Target, the endoribonuclease YbeY from Actinomycetota: MSLIDLELIDAPEELRASALAALDAAGVAEGHLAVALVESVRIRQLNREHRSRDEPTDVLSFPIDEEPGAGPRELGDVVICPEHTEDLTEATVHGVLHLCGMDHETDSGEMLALQGRVLASLVGEHRSDR

Starting design, a 92-residue minibinder: MDDVYRLFRRAFILMAAIARDSDSGDSRELRAAIRKAFVELFEEQLREMREERARRGDGAAFDADDEREFRRFFRYFYRRGIFAFGKVRVYV

Folding the sequences together gives this model.
């Protein structure tokens, strides 16, 4: 039984597998997180408030407990705007890896490499017999 | 009911004090300190509620549903405190 408490907010159920795959790949076995789909106006507002950019974007991640510790872990929120996102699965995996404490702008390529492996595994899971 | 909200109000005041007194330039250290303090309060309160229910003898044992509901309150107040005082970083 998983100790992951994943909330999907206005998001298709299929993104659950994407988020869980990212958590598993990052070695995160416990915690609460939310993945929310929002409209362009809302994500623009968040981008302005939190990044000082008054424009929409595809995904924003708000990590809270970036590392494991005592007690229940609050991983944070992934907020995705479908209007500005070409691939919801990719945005979900990317955002969740940030919640797990990864940061591709400061690492040596680990996050994007892991992201690629997770995405490849998800494509294999959704294909029927070839 | 009111006792749970009073506890978490006191926890919110504690988080504000931690943020005010922080010398750290690293917001991760600030968030870790807030989390540690809040988790300690949560665990103590959970233990006390379990012991109280076990002592009463009226058949209302503290069960998994009670813990889940208390955890929802913990989550709500912790998240509000972290976003208010923890200098949450945002990633794209």
């Amino acid at each position: 039984m998983s100790l992951i408490d994943l909330e999907l907010i206005d998001a298709p159920e299929e993104l659950r597998a994407s988020a869980l795959a990212a958590l598993d790949a990052a070695g995160v076995a416990e915690g609460h997180l939310a993945v929310a789909l929002v409209e362009s106006v809302r994500i623009r507002q968040l981008n302005r408030e939190h990044r000082s950019r008054d424009e929409p974007t595809d995904v924003l991640s708000f990590p809270i407990d970036e590392e494991p510790g005592a007690g229940p872990r609050e991983l944070g929120d992934v907020v995705i705007c479908p209007e500005h996102t070409e691939d919801l699965t990719e945005a979900t995996v990317h955002g969740v890896l940030h919640l797990c404490g990864m940061d591709h702008e400061t690492d040596s390529g680990e996050m994007l490499a892991l992201q690629g492996r997770v995405l490849a595994s998800l494509v294999g899971e959704h294909r029927s017999d070839r | 009911m009111d006792d749970v909200y009073r506890l978490f109000r006191r926890a919110f005041i504690l988080m504000a004090a931690i943020a005010r007194d922080s010398d750290s330039g690293d917001s991760r250290e600030l968030r870790a300190a807030i989390r540690k303090a809040f988790v300690e309060l949560f665990e103590e309160q959970l233990r006390e509620m379990r012991e109280e229910r076990a002592r009463r003898g009226d058949g209302a044992a503290f069960d998994a549903d009670d813990e889940r509901e208390f955890r929802r309150f913990f989550r709500y107040f912790y998240r509000r405190g972290i976003f208010a005082f923890g200098k949450v970083r945002v990633y794209v």

The binder's second and third helices meet YbeY's loop from I64 to E74 and the neighbouring strands, where hydrophobic residues lie among acidic ones. The binder's C-terminal tail pairs with the backbone of target S61 and reaches target H94, H98 and H104. All structures and outcomes here are predicted by a model, not measured in experiments. Each mutant is made from, and compared with, the best design so far, called the baseline.

## Mutant 1

Problem: What does F83Y do in helix 3?

Solution: It scores above the start and becomes the baseline. The ring still rests on target F62 and I64, and tyrosine adds hydrogen bonds to target D77 and the F62 backbone. Its hydroxyl probably satisfies polar groups bordering this hydrophobic patch.

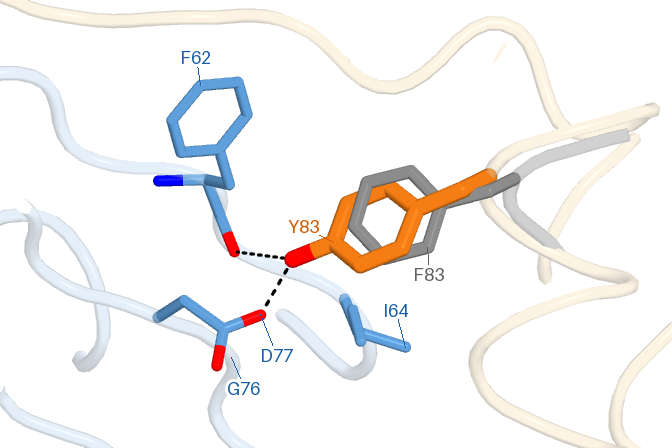
F83Y, with the old side chain gray, the new one orange, and target F62, I64 and D77 blue. The close-ups each come from a single predicted structure, whose polar contacts are dashed; the discussion ignores those that don't recur across predictions.

## Mutant 2

Problem: How does Y78D+Y91V, in helix 3 and the tail, fare?

Solution: It scores far below the baseline. Binder Y78 lay against target I64, D65 and E74, and binder Y91 against target P63, H98 and D103. The model cannot place the mutant reliably, so lost aromatic packing and repulsion between acids are only plausible causes.

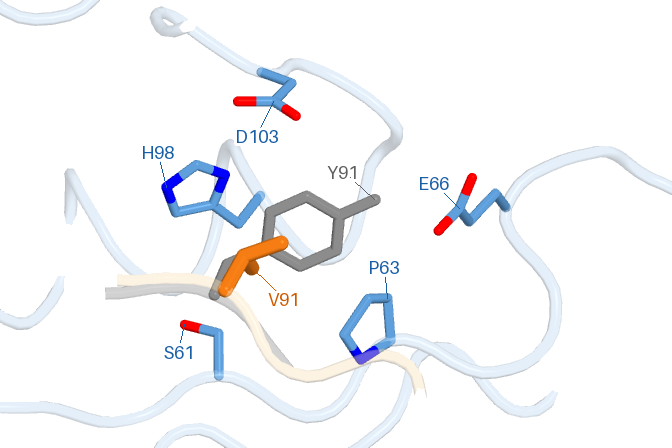
Y91V beside target S61, P63, H98 and D103.

## Mutant 3

Problem: Does the tail replacement V90H help or hurt?

Solution: By the model, it is less likely to bind. Valine touched target H50, R51, L60 and F62. Histidine adds a hydrogen bond to the target's H50 backbone but loses L60, suggesting that a compact nonpolar side chain fits better.

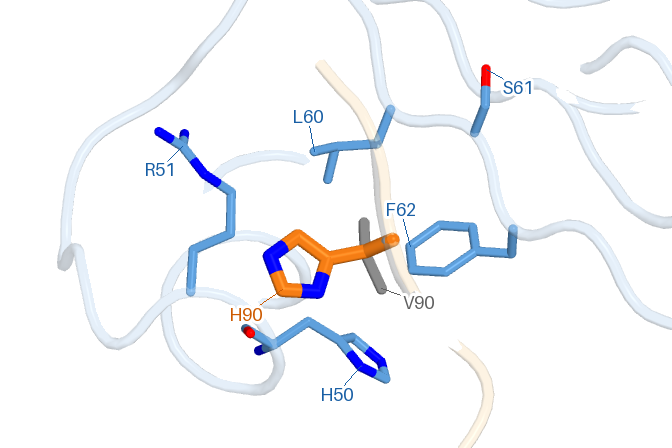
V90H among target H50, R51, L60 and F62.

## Mutant 4

Problem: What follows from R75K in helix 3?

Solution: The mutant scores below the baseline. Lysine keeps arginine's salt bridge to target D5 and its packing against H32, and also touches target E74. These contacts do not explain the drop.

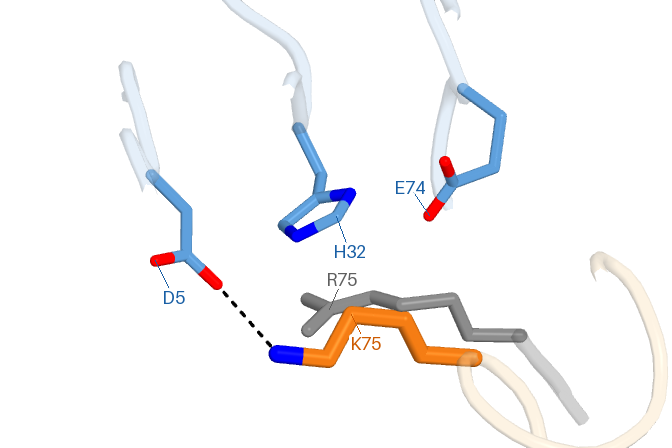
R75K near target D5, H32 and E74.

## Mutant 5

Problem: How does F42Y+R75Y, in helices 2 and 3, compare?

Solution: It is more likely to bind, by the model, and both replacements carry forward. Binder Y42 reaches target P72, where phenylalanine had no stable contact. Binder Y75 gives up the salt bridge to target D5, stays against H32, and adds P72 and E74. Enclosing the proline with rings may be the benefit, though neither replacement is tested alone.

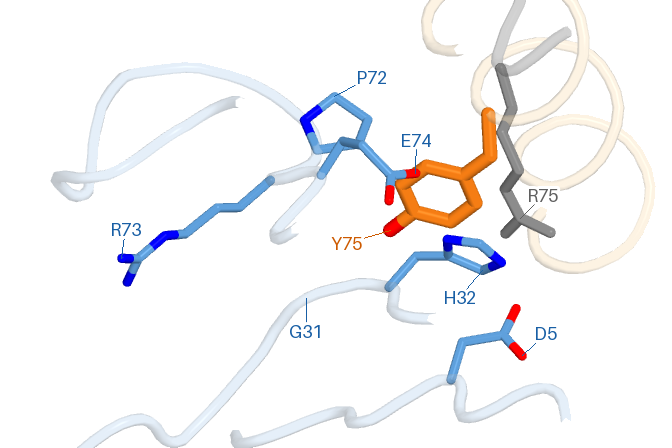
R75Y with target D5, H32, P72 and E74.

## Mutant 6

Problem: What happens with R79K+Y91K, in helix 3 and the tail?

Solution: The pair scores above the baseline and is kept. Binder K79 retains the salt bridge to target D77 but loses the one to E74. Binder K91 preserves the backbone pairing with target S61 and the packing against P63 and H98, and now forms a salt bridge with D103. That charge pair may help, but the credit cannot be divided.

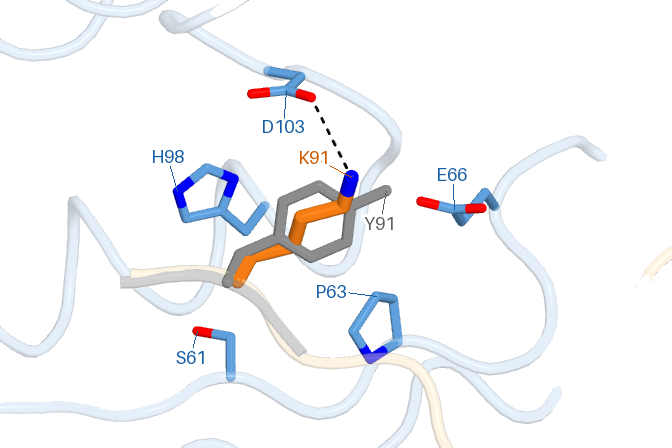
Y91K beside target S61, P63, H98 and D103.

## Mutant 7

Problem: Where does R35F+V39W, both in helix 2, land?

Solution: Far below the baseline. Binder R35 made a salt bridge to target D65 and hydrogen bonds to the A70 and P72 backbone, while binder V39 touched target G71. Both new rings contact target P72, which apparently does not make up for those polar bonds.

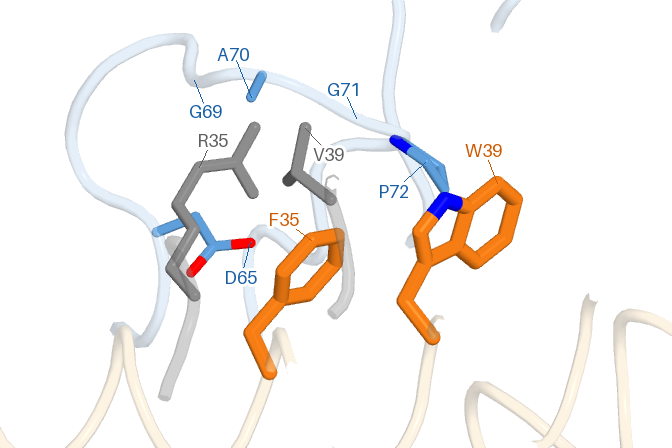
R35F+V39W near target D65, A70, G71 and P72.

## Mutant 8

Problem: What is the effect of S22A+A33H, in a loop and helix 2?

Solution: It scores level with the baseline and is not kept. Neither position has a stable target contact before or after, which probably explains the tie.

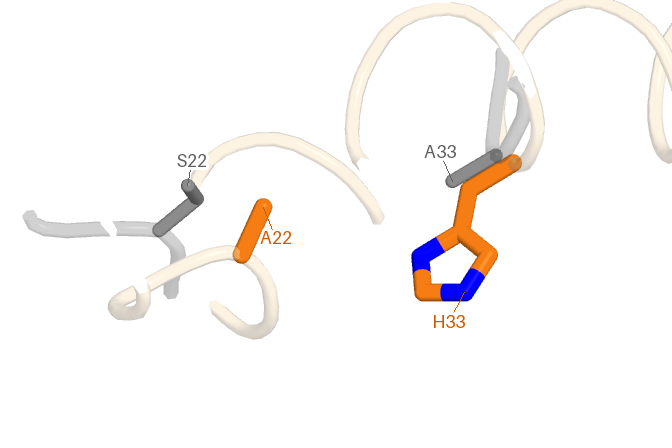
S22A+A33H, with no target residue close enough to draw.

## Mutant 9

Problem: How does R72K in helix 3 fare?

Solution: By the model, it is about as likely to bind, and the baseline stays. Arginine formed a salt bridge with target D5, which lysine only grazes, so that bridge seems to contribute little.

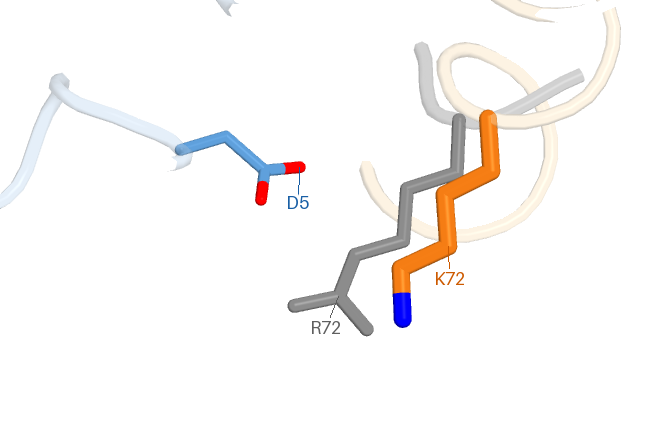
R72K beside target D5.

## Mutant 10

Problem: What does R71W+Y83M do in helix 3?

Solution: The model finds it far less likely to bind. Binder position 71 touches target P72 either way. Methionine still meets target F62 and I64, but lacks tyrosine's hydrogen bonds to D77 and the F62 backbone. That loss is a likely cause given mutant 1, although tryptophan may contribute.

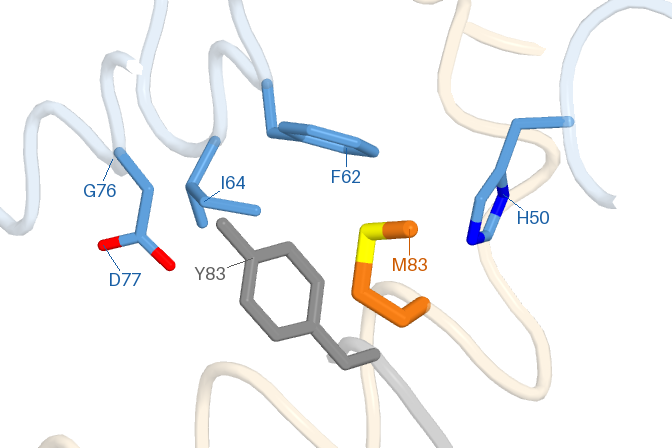
Y83M among target H50, F62, I64 and D77.

## Mutant 11

Problem: How does F74L, in helix 3, compare?

Solution: It falls far below the baseline. Phenylalanine lay against target P72, whereas leucine holds no lasting contact. Binder R31 also loses its hydrogen bonds to the target's P63 and I64 backbone. Aromatic faces pack well against proline, and this one may steady the wider interface.

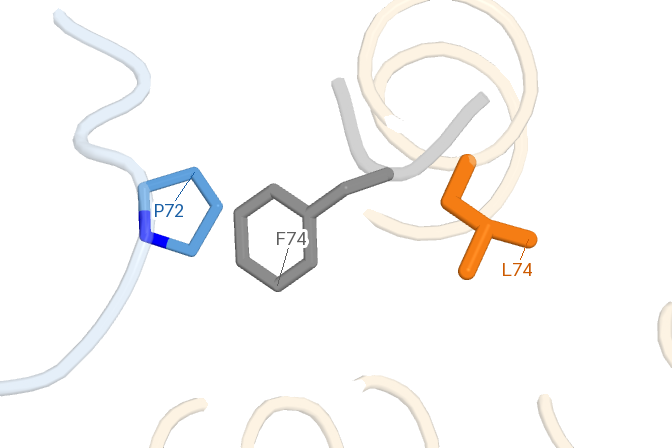
F74L beside target P72.

## Mutant 12

Problem: What comes of R72E+Y75R in helix 3?

Solution: It scores below the baseline. Binder E72 loses contact with target D5. Binder R75 forms salt bridges with target D5 and E30, but lacks tyrosine's packing against E74. With mutant 5, this hints that a ring suits position 75, though both comparisons include another replacement.

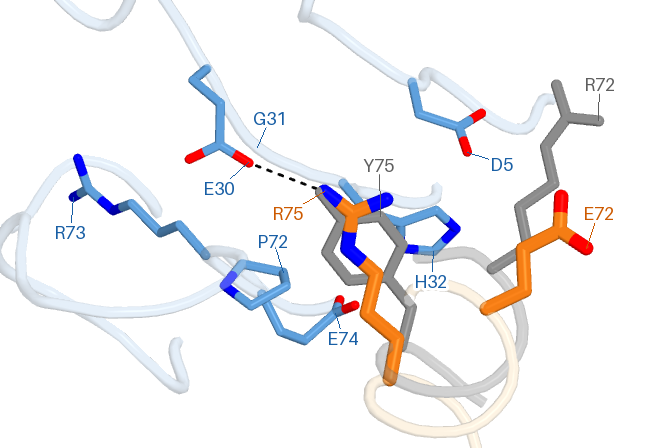
R72E+Y75R with target D5, E30, H32, P72 and E74.

## Mutant 13

Problem: Where does R9A+R72K, in helices 1 and 3, land?

Solution: About even with the baseline, which stands. Binder position 9 has no stable target contact in either form, and K72 again only brushes target D5.

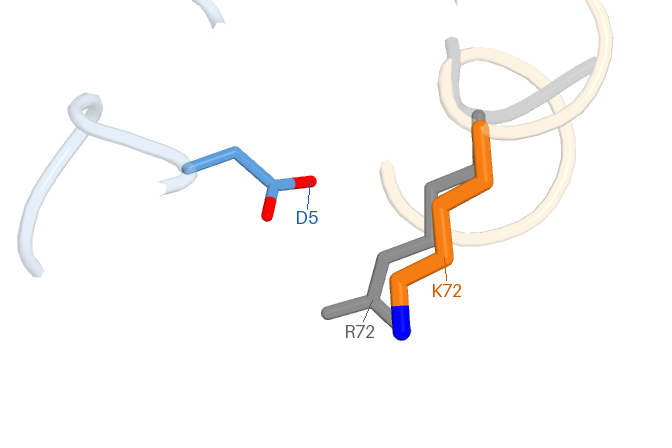
R72K near target D5.

## Mutant 14

Problem: What happens with R71Y+K91E, in helix 3 and the tail?

Solution: Binding becomes far less likely, by the model. Binder Y71 still touches target P72. Binder E91 keeps the backbone pairing with target S61, but puts a negative charge beside D103 where there was a salt bridge. Repulsion is the likely cause, though a cost from the ring at 71 cannot be excluded.

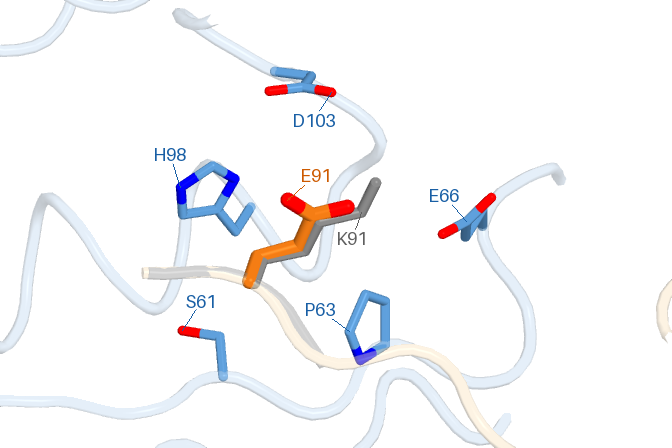
K91E beside target S61, P63, H98 and D103.

## Mutant 15

Problem: What does V88I do in the tail?

Solution: It roughly ties the baseline and is not adopted. Both side chains lean on target H50 and F62, so the extra carbon appears tolerated without adding anything.

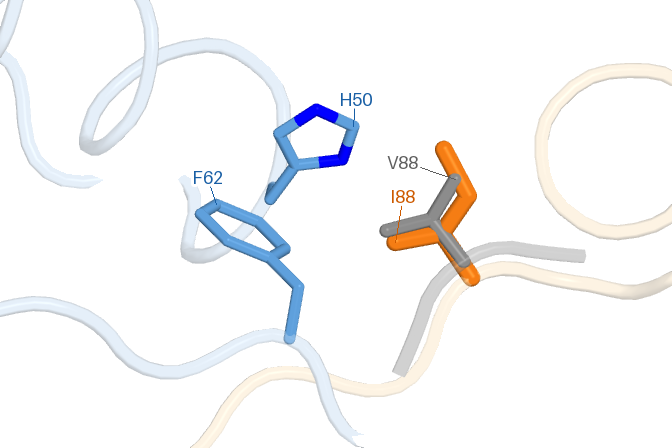
V88I against target H50 and F62.

## Mutant 16

Problem: How does D58L+V88I, in a loop and the tail, fare?

Solution: The model rates it about as likely to bind, so the baseline remains. Neither aspartate nor leucine at 58 steadily engages YbeY, and binder I88 repeats valine's contacts with target H50 and F62.

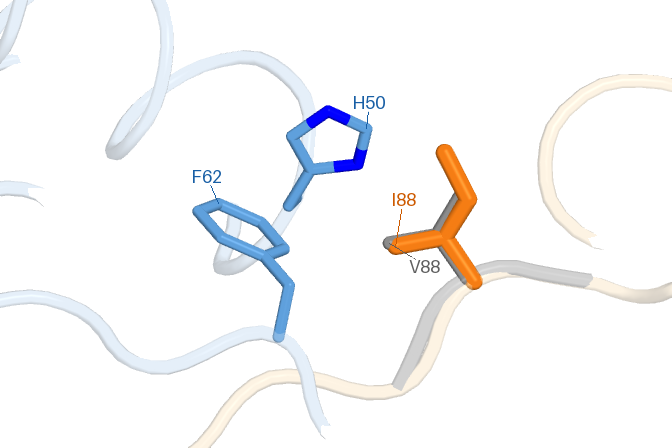
V88I with target H50 and F62.

## Mutant 17

Problem: What follows from Y78R+V92I, in helix 3 and at the C-terminus?

Solution: It scores far below the baseline. Binder I92 keeps valine's contact with target R51 and its backbone bonds to H94, H98 and H104. Binder R78 forms a salt bridge with target D65 but loses tyrosine's packing against I64, D65 and E74, and binder Y83 also leaves target I64. The missing ring is the likelier cause, consistent with mutant 2, but neither mutant isolates it.

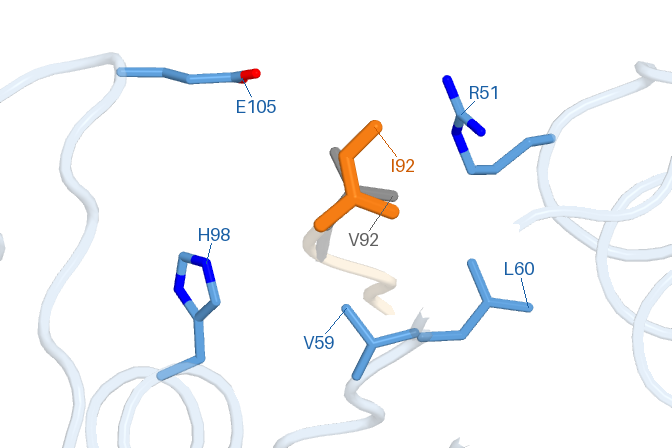
V92I near target R51, L60 and H98.

## Mutant 18

Problem: What does R9A in helix 1 do alone?

Solution: It scores about the same as the baseline and is not kept. Neither side chain makes a stable contact with YbeY.

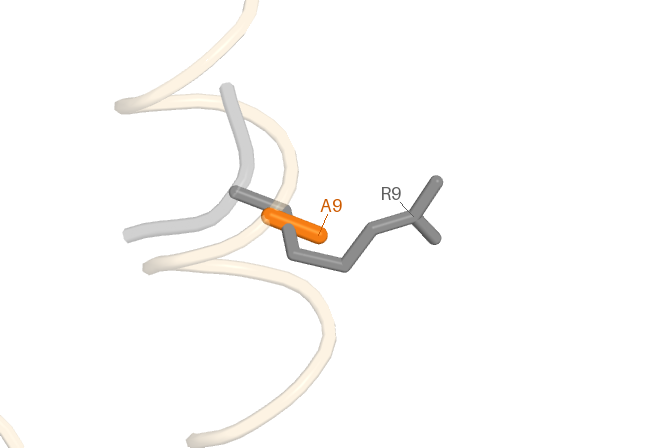
R9A, with no target residue near enough to show.

## What the predictions favor

The best design is mutant 6, which carries F42Y+R75Y+R79K+F83Y+Y91K and scores far above the start.

Final sequence: MDDVYRLFRRAFILMAAIARDSDSGDSRELRAAIRKAFVELYEEQLREMREERARRGDGAAFDADDEREFRRFFYYFYKRGIYAFGKVRVKV

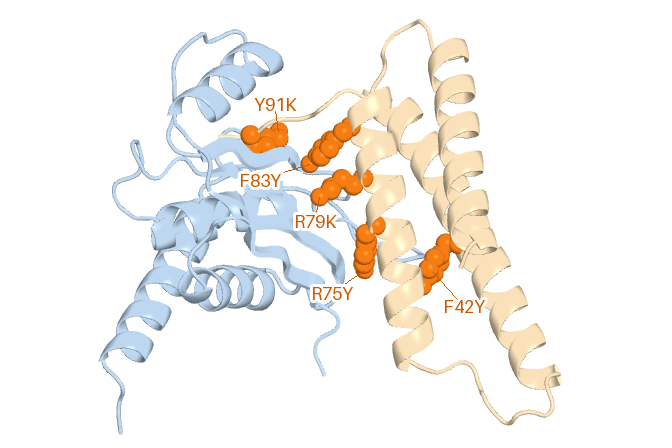
The final complex, with YbeY pale blue, the binder pale orange, and side chains that differ from the start as orange spheres.

The predictions favor aromatic side chains along YbeY's loop. Binder F74 against target P72 has the most direct support, while Y42 and Y75 join it there on evidence from paired replacements. Binder Y78 and Y83 both cover target I64 and hydrogen-bond to nearby acids.

They also favor positive side chains at binder positions 35, 79 and 91, facing target D65, D77 and D103 respectively. In the tail, the preferred arrangement has a compact hydrophobic residue at 90 and backbone bonds from 91 and 92 to target S61 and the histidine cluster. Binder position 88 accepts valine or isoleucine, 72 accepts arginine or lysine, and the replacements tried at 9, 22, 33 and 58 make little difference.

The model argues against leucine at 74, lysine at 75 and histidine at 90. Paired replacements also caution against removing the tyrosines at 78 and 83, putting bulky rings at 35 and 39, or placing an acid opposite target D103.